# Substitutions in a nanobody against a ParE-like toxin

The target was a bacterial ParE-like toxin domain-containing protein, and the binder was a 116-residue nanobody. All structures and binding effects described here were computed, and none was measured.

Target sequence: MQSRTTRQFWRLFRDLPFPAQRDAKRAYRLFQSNPAHPGLQFKRLEGEDNIYSVRIGLEYRALAVMKKDRVVWYWIGGHSEYDHLV

Starting design: QVQLVESGGGLVQPRGSLRLSCAASGFTVIFWEMSWYRQAPGKEREMVSTIGPLRERTNYSDSVKGRFTISRDNAKNTVYLHMNSLKPEDTAVYYCNAKLVDMNPWGQGTQVTVSS

Predicted structure:
Amino acid sequence: MQSRTTRQFWRLFRDLPFPAQRDAKRAYRLFQSNPAHPGLQFKRLEGEDNIYSVRIGLEYRALAVMKKDRVVWYWIGGHSEYDHLV
Amino acid sequence: QVQLVESGGGLVQPRGSLRLSCAASGFTVIFWEMSWYRQAPGKEREMVSTIGPLRERTNYSDSVKGRFTISRDNAKNTVYLHMNSLKPEDTAVYYCNAKLVDMNPWGQGTQVTVSS
Repeated sequence: MQSRTTRQFWRLFRDLPFPAQRDAKRAYRLFQSNPAHPGLQFKRLEGEDNIYSVRIGLEYRALAVMKKDRVVWYWIGGHSEYDHLV
Repeated sequence: QVQLVESGGGLVQPRGSLRLSCAASGFTVIFWEMSWYRQAPGKEREMVSTIGPLRERTNYSDSVKGRFTISRDNAKNTVYLHMNSLKPEDTAVYYCNAKLVDMNPWGQGTQVTVSS
């Protein structure tokens, strides 16, 4: 499964605290080797057809759009920001 | 089917106020970058305001900063543009735009006219 990132994703990534940046890089490497790894919790968002999330450490998530055979990462941020949606 | 429908445009006197609405269907606005653009006759379409996904970061063009406010009502799946201190140069068709990766739908536009 091929991964891609947007300019928006990298802008958000650079705003993260350094430990979160480190965790994001680790999660990215793990995703490349095993997208089904349970620590990632790679799953489709409820009510959305093509938007997926992964867990990054305890407090962060990233979002992607799933395309035919690739994933496009477009957002990364705090878990609390994500929870404001529910 | 993804759809954006603008409303709330009209004729208003200078220094007046209006609120534009952009009702979205077929997707959830909080996951997308939502924007207002405008186009006056004979001019190129220009960005007015943008609200980013989830983090609610907002940006404004210099010409509207301090007078316009973008907001989002997630329960109604609707984005607003609150326009205050309107000027004749704000006269334009206002468009709602959504963006997610390579998806970039537009609404039909709503006319705002500020009398001179």

Numbering runs sequentially along each chain and follows no antibody scheme.

The starting design met the target with all three CDR loops. In CDR1, Phe31 lay among target Leu45, Glu48, Ile51, Leu63 and Leu85, with a backbone hydrogen bond to target Tyr74. Nearby, binder Thr28 hydrogen-bonded to target Glu48, and binder Ile30 rested on target Leu85.

In CDR2, Pro53 sat against target Tyr74 and Trp75, Leu54 against target Leu63, Trp75 and Leu85, and Arg55 against target Leu12. Binder Arg57 formed a salt bridge with target Asp15, close to the like charge of target Arg11. In CDR3, Leu100 and Val101 covered the target strand residues Ile51, Val65, Val72 and Tyr74, while binder Asp102 paired with target Lys67.

Each step was made on the best design so far, the parent, and its substitutions were carried forward only if they improved the prediction.

## 1. Phe31Leu/Pro53Gly

Predicted affinity was far lower with Phe31Leu/Pro53Gly. The variant could not be placed reliably on the target. Leucine would fill less of the hydrophobic site around target Ile51 and Leu63, and glycine would loosen CDR2 while removing the ring that met target Tyr74 and Trp75. Either could have been responsible.

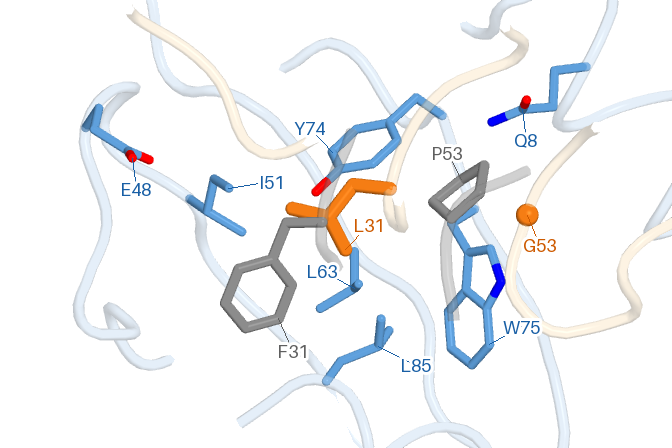
Phe31Leu/Pro53Gly near target Ile51, Leu63, Tyr74 and Trp75, with old side chains gray, new ones orange and target residues blue. Only one of the repeated predictions is pictured each time, with dashes for its possible hydrogen bonds; some don't hold up in repeat predictions, and the text doesn't count them.

## 2. Phe31Asn/Leu54Asn

Phe31Asn/Leu54Asn was expected to hurt binding severely, and no dependable pose emerged. Both original side chains had touched target Leu63 and Leu85. Small polar amides are costly to bury without hydrogen-bond partners and probably suited this greasy surface poorly.

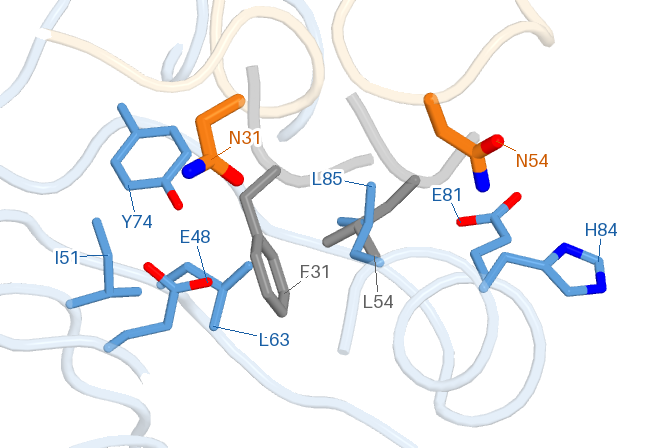
Phe31Asn/Leu54Asn beside target Ile51, Leu63, Tyr74 and Leu85.

## 3. Gly52Leu/Asp102Ser

By the model, Gly52Leu/Asp102Ser was much less likely to bind, and its placement was uncertain. Binder Gly52 had made no consistent target contact, but a leucine there may have distorted CDR2. In CDR3, serine lacked the charge that had paired aspartate with target Lys67.

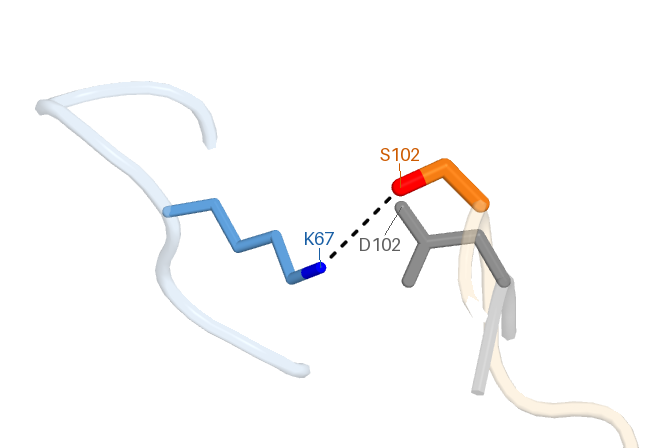
Asp102Ser next to target Lys67.

## 4. Thr28Arg/Pro53His

Thr28Arg/Pro53His was computed to be unfavorable. Threonine had hydrogen-bonded to target Glu48, whereas arginine bonded to it through its own backbone and reached target Gly47 and the backbone of Glu46. Histidine still touched target Tyr74 and, like binder Glu56, gained a hydrogen bond to target Gln8. However, proline's packing and backbone hydrogen bond with target Trp75 were gone, which may have outweighed the new polar contacts.

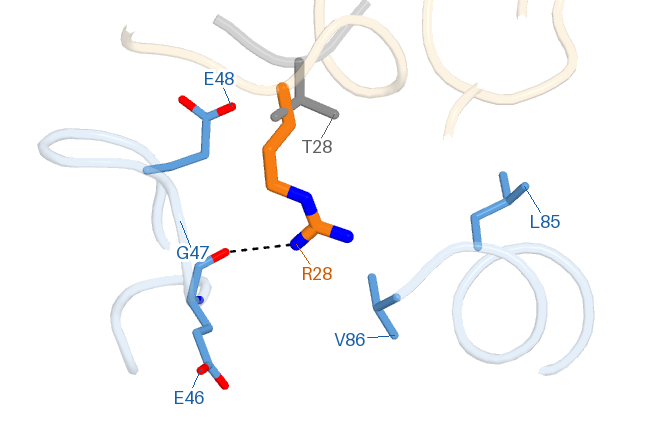
Thr28Arg alongside target Glu46, Gly47 and Glu48.

## 5. Ile30Leu/Val101Ile

Ile30Leu/Val101Ile lowered predicted affinity. Binder residue 30 still touched target Leu85, and the new isoleucine in CDR3 kept target Val65 and Val72 while adding Tyr74. These contacts did not explain the decline.

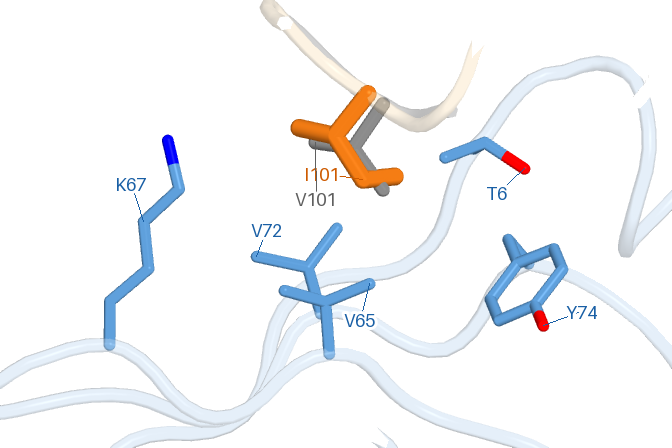
Val101Ile with target Val65, Val72 and Tyr74.

## 6. Arg55Asn/Val101Tyr

Arg55Asn/Val101Tyr was expected to help, and the variant became the parent. Tyrosine kept valine's contacts with target Val65 and Val72, lay against target Lys67 and hydrogen-bonded to target Arg70. A ring with a polar tip plausibly suited this hydrophobic patch edged by basic residues.

Asparagine gave up arginine's contact with target Leu12 and only grazed target Leu85. Elsewhere, binder Phe31, Leu54 and Glu56 gained contacts with target Val86, Tyr82 and Gln8, respectively, while binder Ile30 left target Leu85. The gain could not be assigned to either substitution alone.

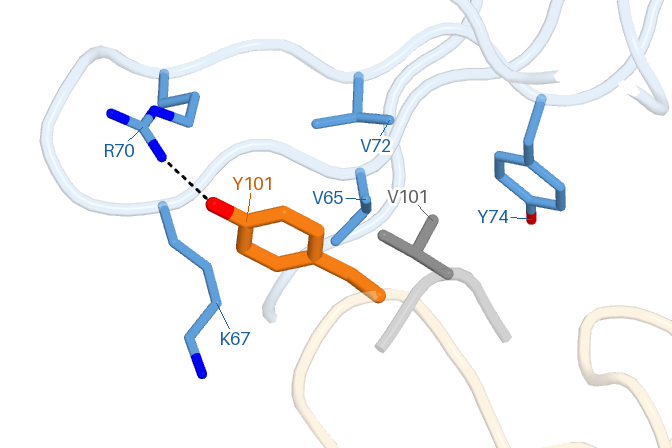
Val101Tyr among target Val65, Lys67, Arg70 and Val72.

## 7. Pro53Gly/Glu56Leu

Against the new parent, Pro53Gly/Glu56Leu was computed to be strongly unfavorable. No trustworthy complex resulted. Proline had touched target Gln8 and Tyr74, and glutamate had lain on target Gln8 and Leu12 with a salt bridge to Arg11. A more flexible CDR2 without that charge pair may have lost its hold on the target helix.

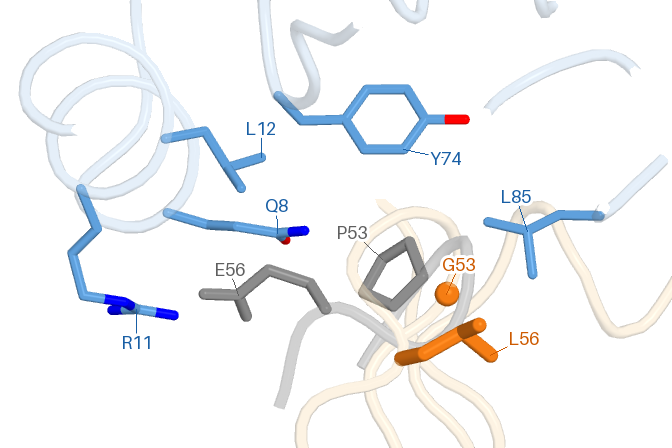
Pro53Gly/Glu56Leu laid onto the parent's pose, near target Gln8, Arg11, Leu12 and Tyr74.

## 8. Phe31Asp/Leu54Ile

With Phe31Asp/Leu54Ile, predicted affinity fell sharply, and the model found no reliable arrangement. In the parent's pose, aspartate would bring a negative charge among target Leu45, Ile51 and Leu63, close to the acidic Glu48. Isoleucine branches nearer the backbone than leucine and may also have fitted less well against target Trp75, Tyr82 and Leu85.

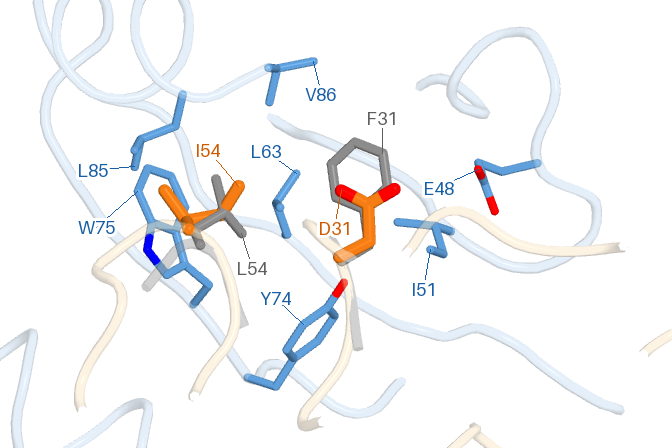
Phe31Asp/Leu54Ile laid onto the parent's pose, with target Glu48, Ile51, Leu63, Trp75 and Leu85.

## 9. Phe27Arg/Met103Leu

Phe27Arg/Met103Leu made binding much less likely, by the model. Arginine formed a salt bridge with target Glu48, which phenylalanine had only brushed, while leucine lost methionine's faint contacts with target Asn50, Val65 and Lys67.

The pose also shifted. CDR2 gained contacts with target Trp75 and Leu12, but binder Thr28 lost its hydrogen bond to target Glu48, and binder Phe31 and Pro53 parted from target Leu63 and Gln8, respectively. The replaced residues may have mattered mainly as supports for their loops.

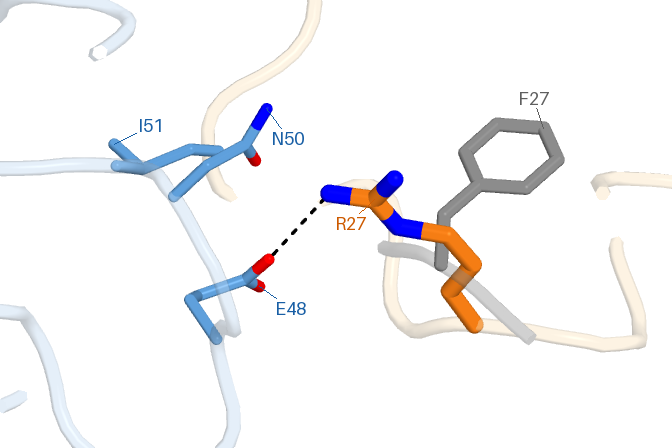
Phe27Arg near target Glu48, Asn50 and Ile51.

## 10. Phe31Tyr/Pro53Leu

Phe31Tyr/Pro53Leu was expected to hurt greatly, and the binding pose was left unresolved. Tyrosine's hydroxyl may have lacked room or a partner near target Leu45 and Ile51. Leucine, meanwhile, removed proline's backbone constraint and would add bulk beside target Gln8 and Tyr74.

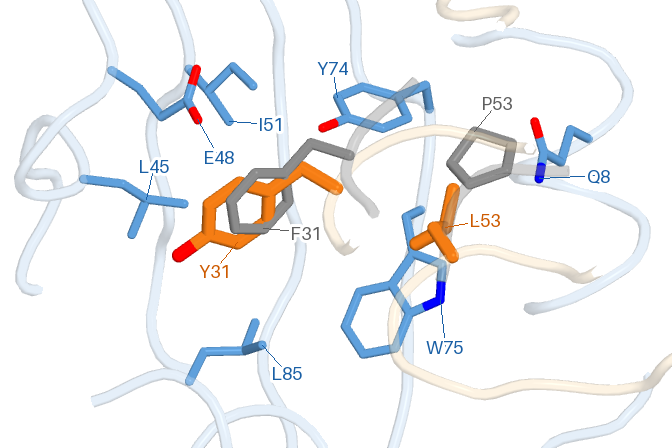
Phe31Tyr/Pro53Leu with target Gln8, Leu45, Ile51 and Tyr74.

## 11. Pro53Leu/Tyr101Asn

Predicted affinity was much lower for Pro53Leu/Tyr101Asn, which had no well-defined pose. Asparagine was probably too short and polar to cover target Val65 and Val72 and still reach Arg70. Because the CDR2 proline was also lost, the tyrosine's own contribution remained uncertain.

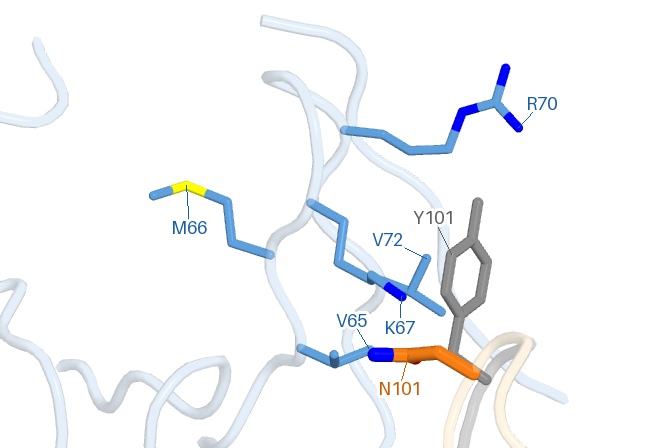
Tyr101Asn laid onto the parent's pose, beside target Val65, Lys67, Arg70 and Val72.

## 12. Phe27Leu/Glu56Tyr

Phe27Leu/Glu56Tyr was computed to be favorable, and both substitutions joined Arg55Asn/Val101Tyr in the parent. Like glutamate, tyrosine lay against target Gln8 and Leu12, but it met target Arg11 with a hydrogen bond in place of a salt bridge. Its ring may have covered the helix better while preserving a polar link.

Leucine, like phenylalanine, only skimmed target Glu48. That glutamate gained a hydrogen bond from binder Trp32 while losing its contact with binder Phe31 and its bond to the side chain of binder Thr28. This adjustment in CDR1 could also have contributed.

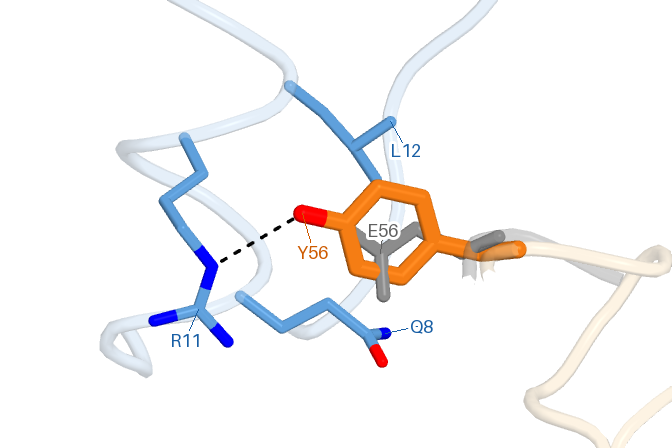
Glu56Tyr against target Gln8, Arg11 and Leu12.

## 13. Leu54Arg/Tyr56Gly

The Leu54Arg/Tyr56Gly variant was far less likely to bind, by the model. Leucine had nestled against target Trp75, Tyr82 and Leu85, of which arginine kept only Leu85. Glycine retained none of tyrosine's helix contacts. Binder Phe31 also lost its backbone hydrogen bond to target Tyr74. New backbone bonds from binder Gln1 and Gly26 to target Asp49 apparently could not make up for the weakened CDR2 packing.

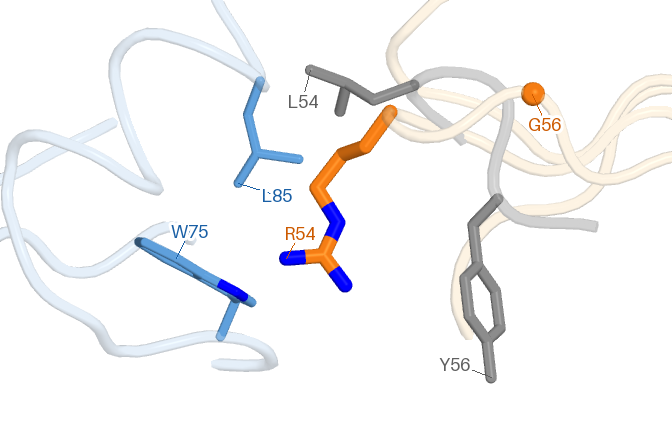
Leu54Arg/Tyr56Gly near target Trp75 and Leu85, with the parent laid onto the new pose.

## 14. Arg57Glu/Asp102Trp

Arg57Glu/Asp102Trp brought a large drop in predicted affinity. Glutamate replaced a like-charge approach to target Arg11 with a salt bridge, normally a helpful exchange. Tryptophan, however, traded aspartate's salt bridge with target Lys67 for contact with target Asn50 and Val65, and CDR1 contacts rearranged. The lost charge or added bulk in CDR3 may have dominated, though neither substitution was tried alone.

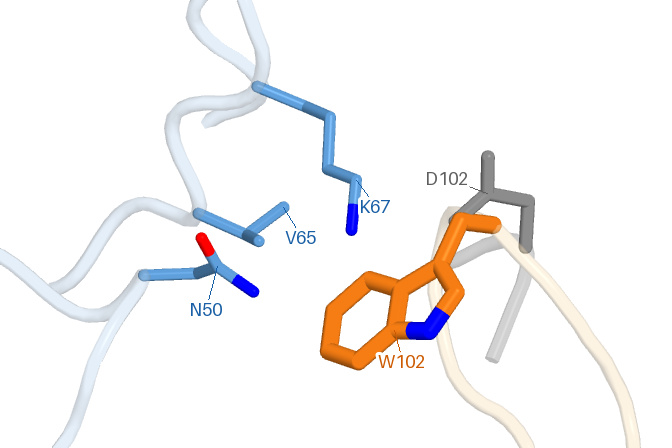
Asp102Trp with target Asn50, Val65 and Lys67.

## 15. Leu27Ser/Tyr56Phe

Leu27Ser/Tyr56Phe was computed to be highly unfavorable. Lacking the hydroxyl, phenylalanine kept target Leu12 but lost target Gln8 and the hydrogen bond to Arg11. Serine and binder Thr28 gained hydrogen bonds to target Glu48, while binder Trp32 lost its own. Both the missing hydroxyl and weaker hydrophobic support for CDR1 were plausible causes.

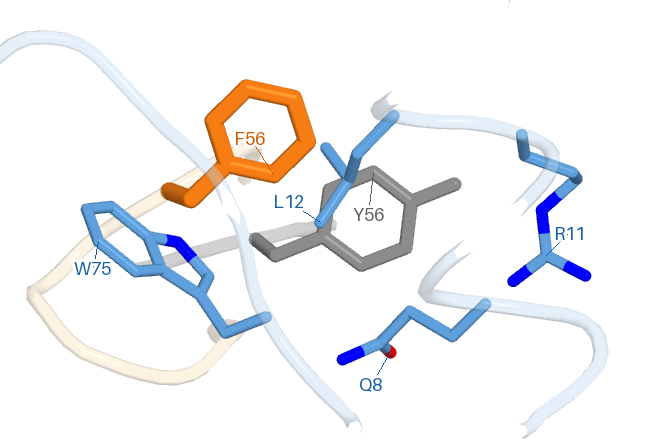
Tyr56Phe beside target Gln8, Arg11, Leu12 and Trp75.

## 16. Leu54Ile/Leu100Tyr

Leu54Ile/Leu100Tyr was expected to hurt badly, and the model could not settle on a pose. Binder Leu100 had fitted among target Ile51, Val65 and Tyr74, where tyrosine may have been too large. As in step 8, isoleucine may have been the wrong shape for the surface at target Trp75, Tyr82 and Leu85.

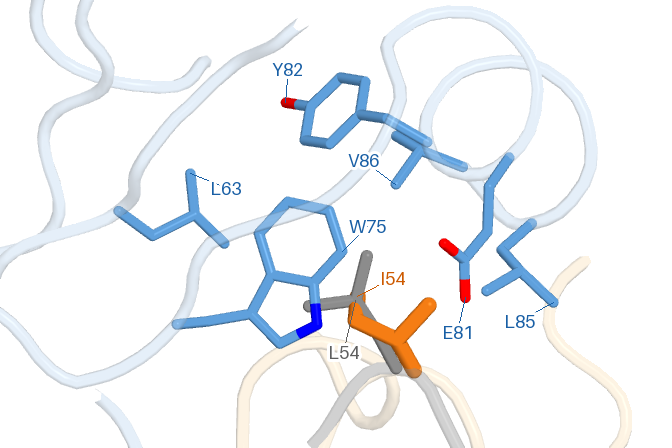
Leu54Ile laid onto the parent's pose, among target Leu63, Trp75, Tyr82 and Leu85.

## 17. Ile30Pro/Leu100Ile

Ile30Pro/Leu100Ile gave far lower predicted affinity and no credible placement. Proline may have bent CDR1 where isoleucine had touched target Leu85. In CDR3, the substitution preserved size but altered branching, possibly spoiling the fit against target Ile51, Val65 and Tyr74.

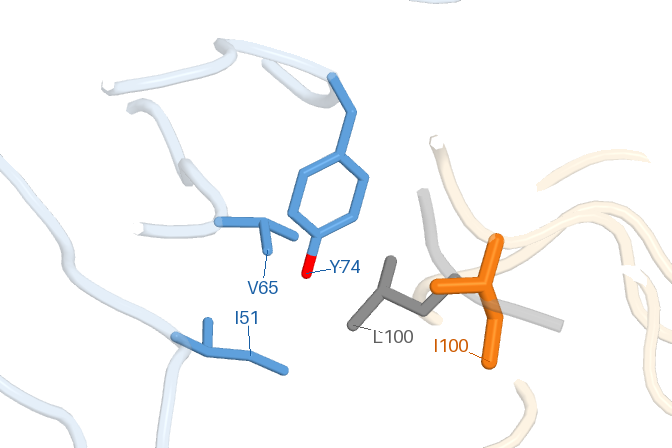
Leu100Ile with target Ile51, Val65 and Tyr74.

## The final design and what the target wants

The best design came from step 12 and carried Phe27Leu/Arg55Asn/Glu56Tyr/Val101Tyr. Its predicted affinity was far higher than that of the starting design, and its interface was modelled with confidence.

Final design: QVQLVESGGGLVQPRGSLRLSCAASGLTVIFWEMSWYRQAPGKEREMVSTIGPLNYRTNYSDSVKGRFTISRDNAKNTVYLHMNSLKPEDTAVYYCNAKLYDMNPWGQGTQVTVSS

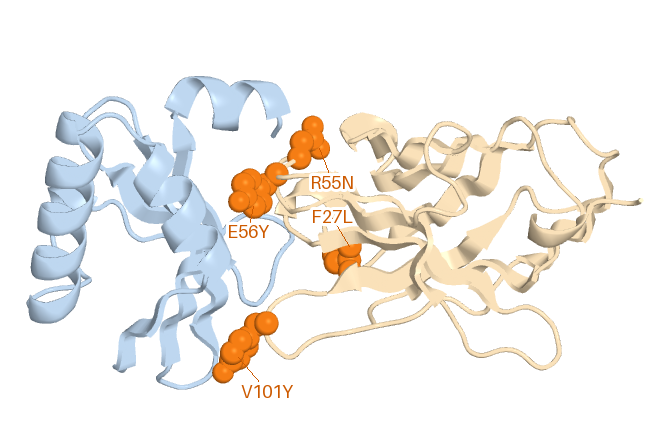
The final complex, with the target pale blue, the binder pale orange and side chains that differ from the start as orange spheres.

Because substitutions always came in pairs, preferences at single positions are inferences. The predictions favored a closely fitted hydrophobic center. Binder Phe31 lay among target Leu45, Ile51, Leu63, Tyr82 and Val86, with its backbone bonded to target Tyr74. Binder Pro53 met target Gln8 and Tyr74, binder Leu54 covered target Trp75, Tyr82 and Leu85, and binder Leu100 covered target Ile51, Val65 and Tyr74.

Around that center, the predictions favored tyrosines that combined packing with a hydrogen bond to arginine: binder Tyr56 at target Gln8, Leu12 and Arg11, and binder Tyr101 at target Val65, Val72 and Arg70. They also favored keeping binder Asp102 opposite target Lys67, and a hydrophobic residue at binder position 27.

The predictions argued against polar or charged side chains in the center, against replacing binder Pro53, and against assuming that leucine and isoleucine are interchangeable. New hydrogen bonds or salt bridges at the rim did not rescue variants that gave up established contacts elsewhere.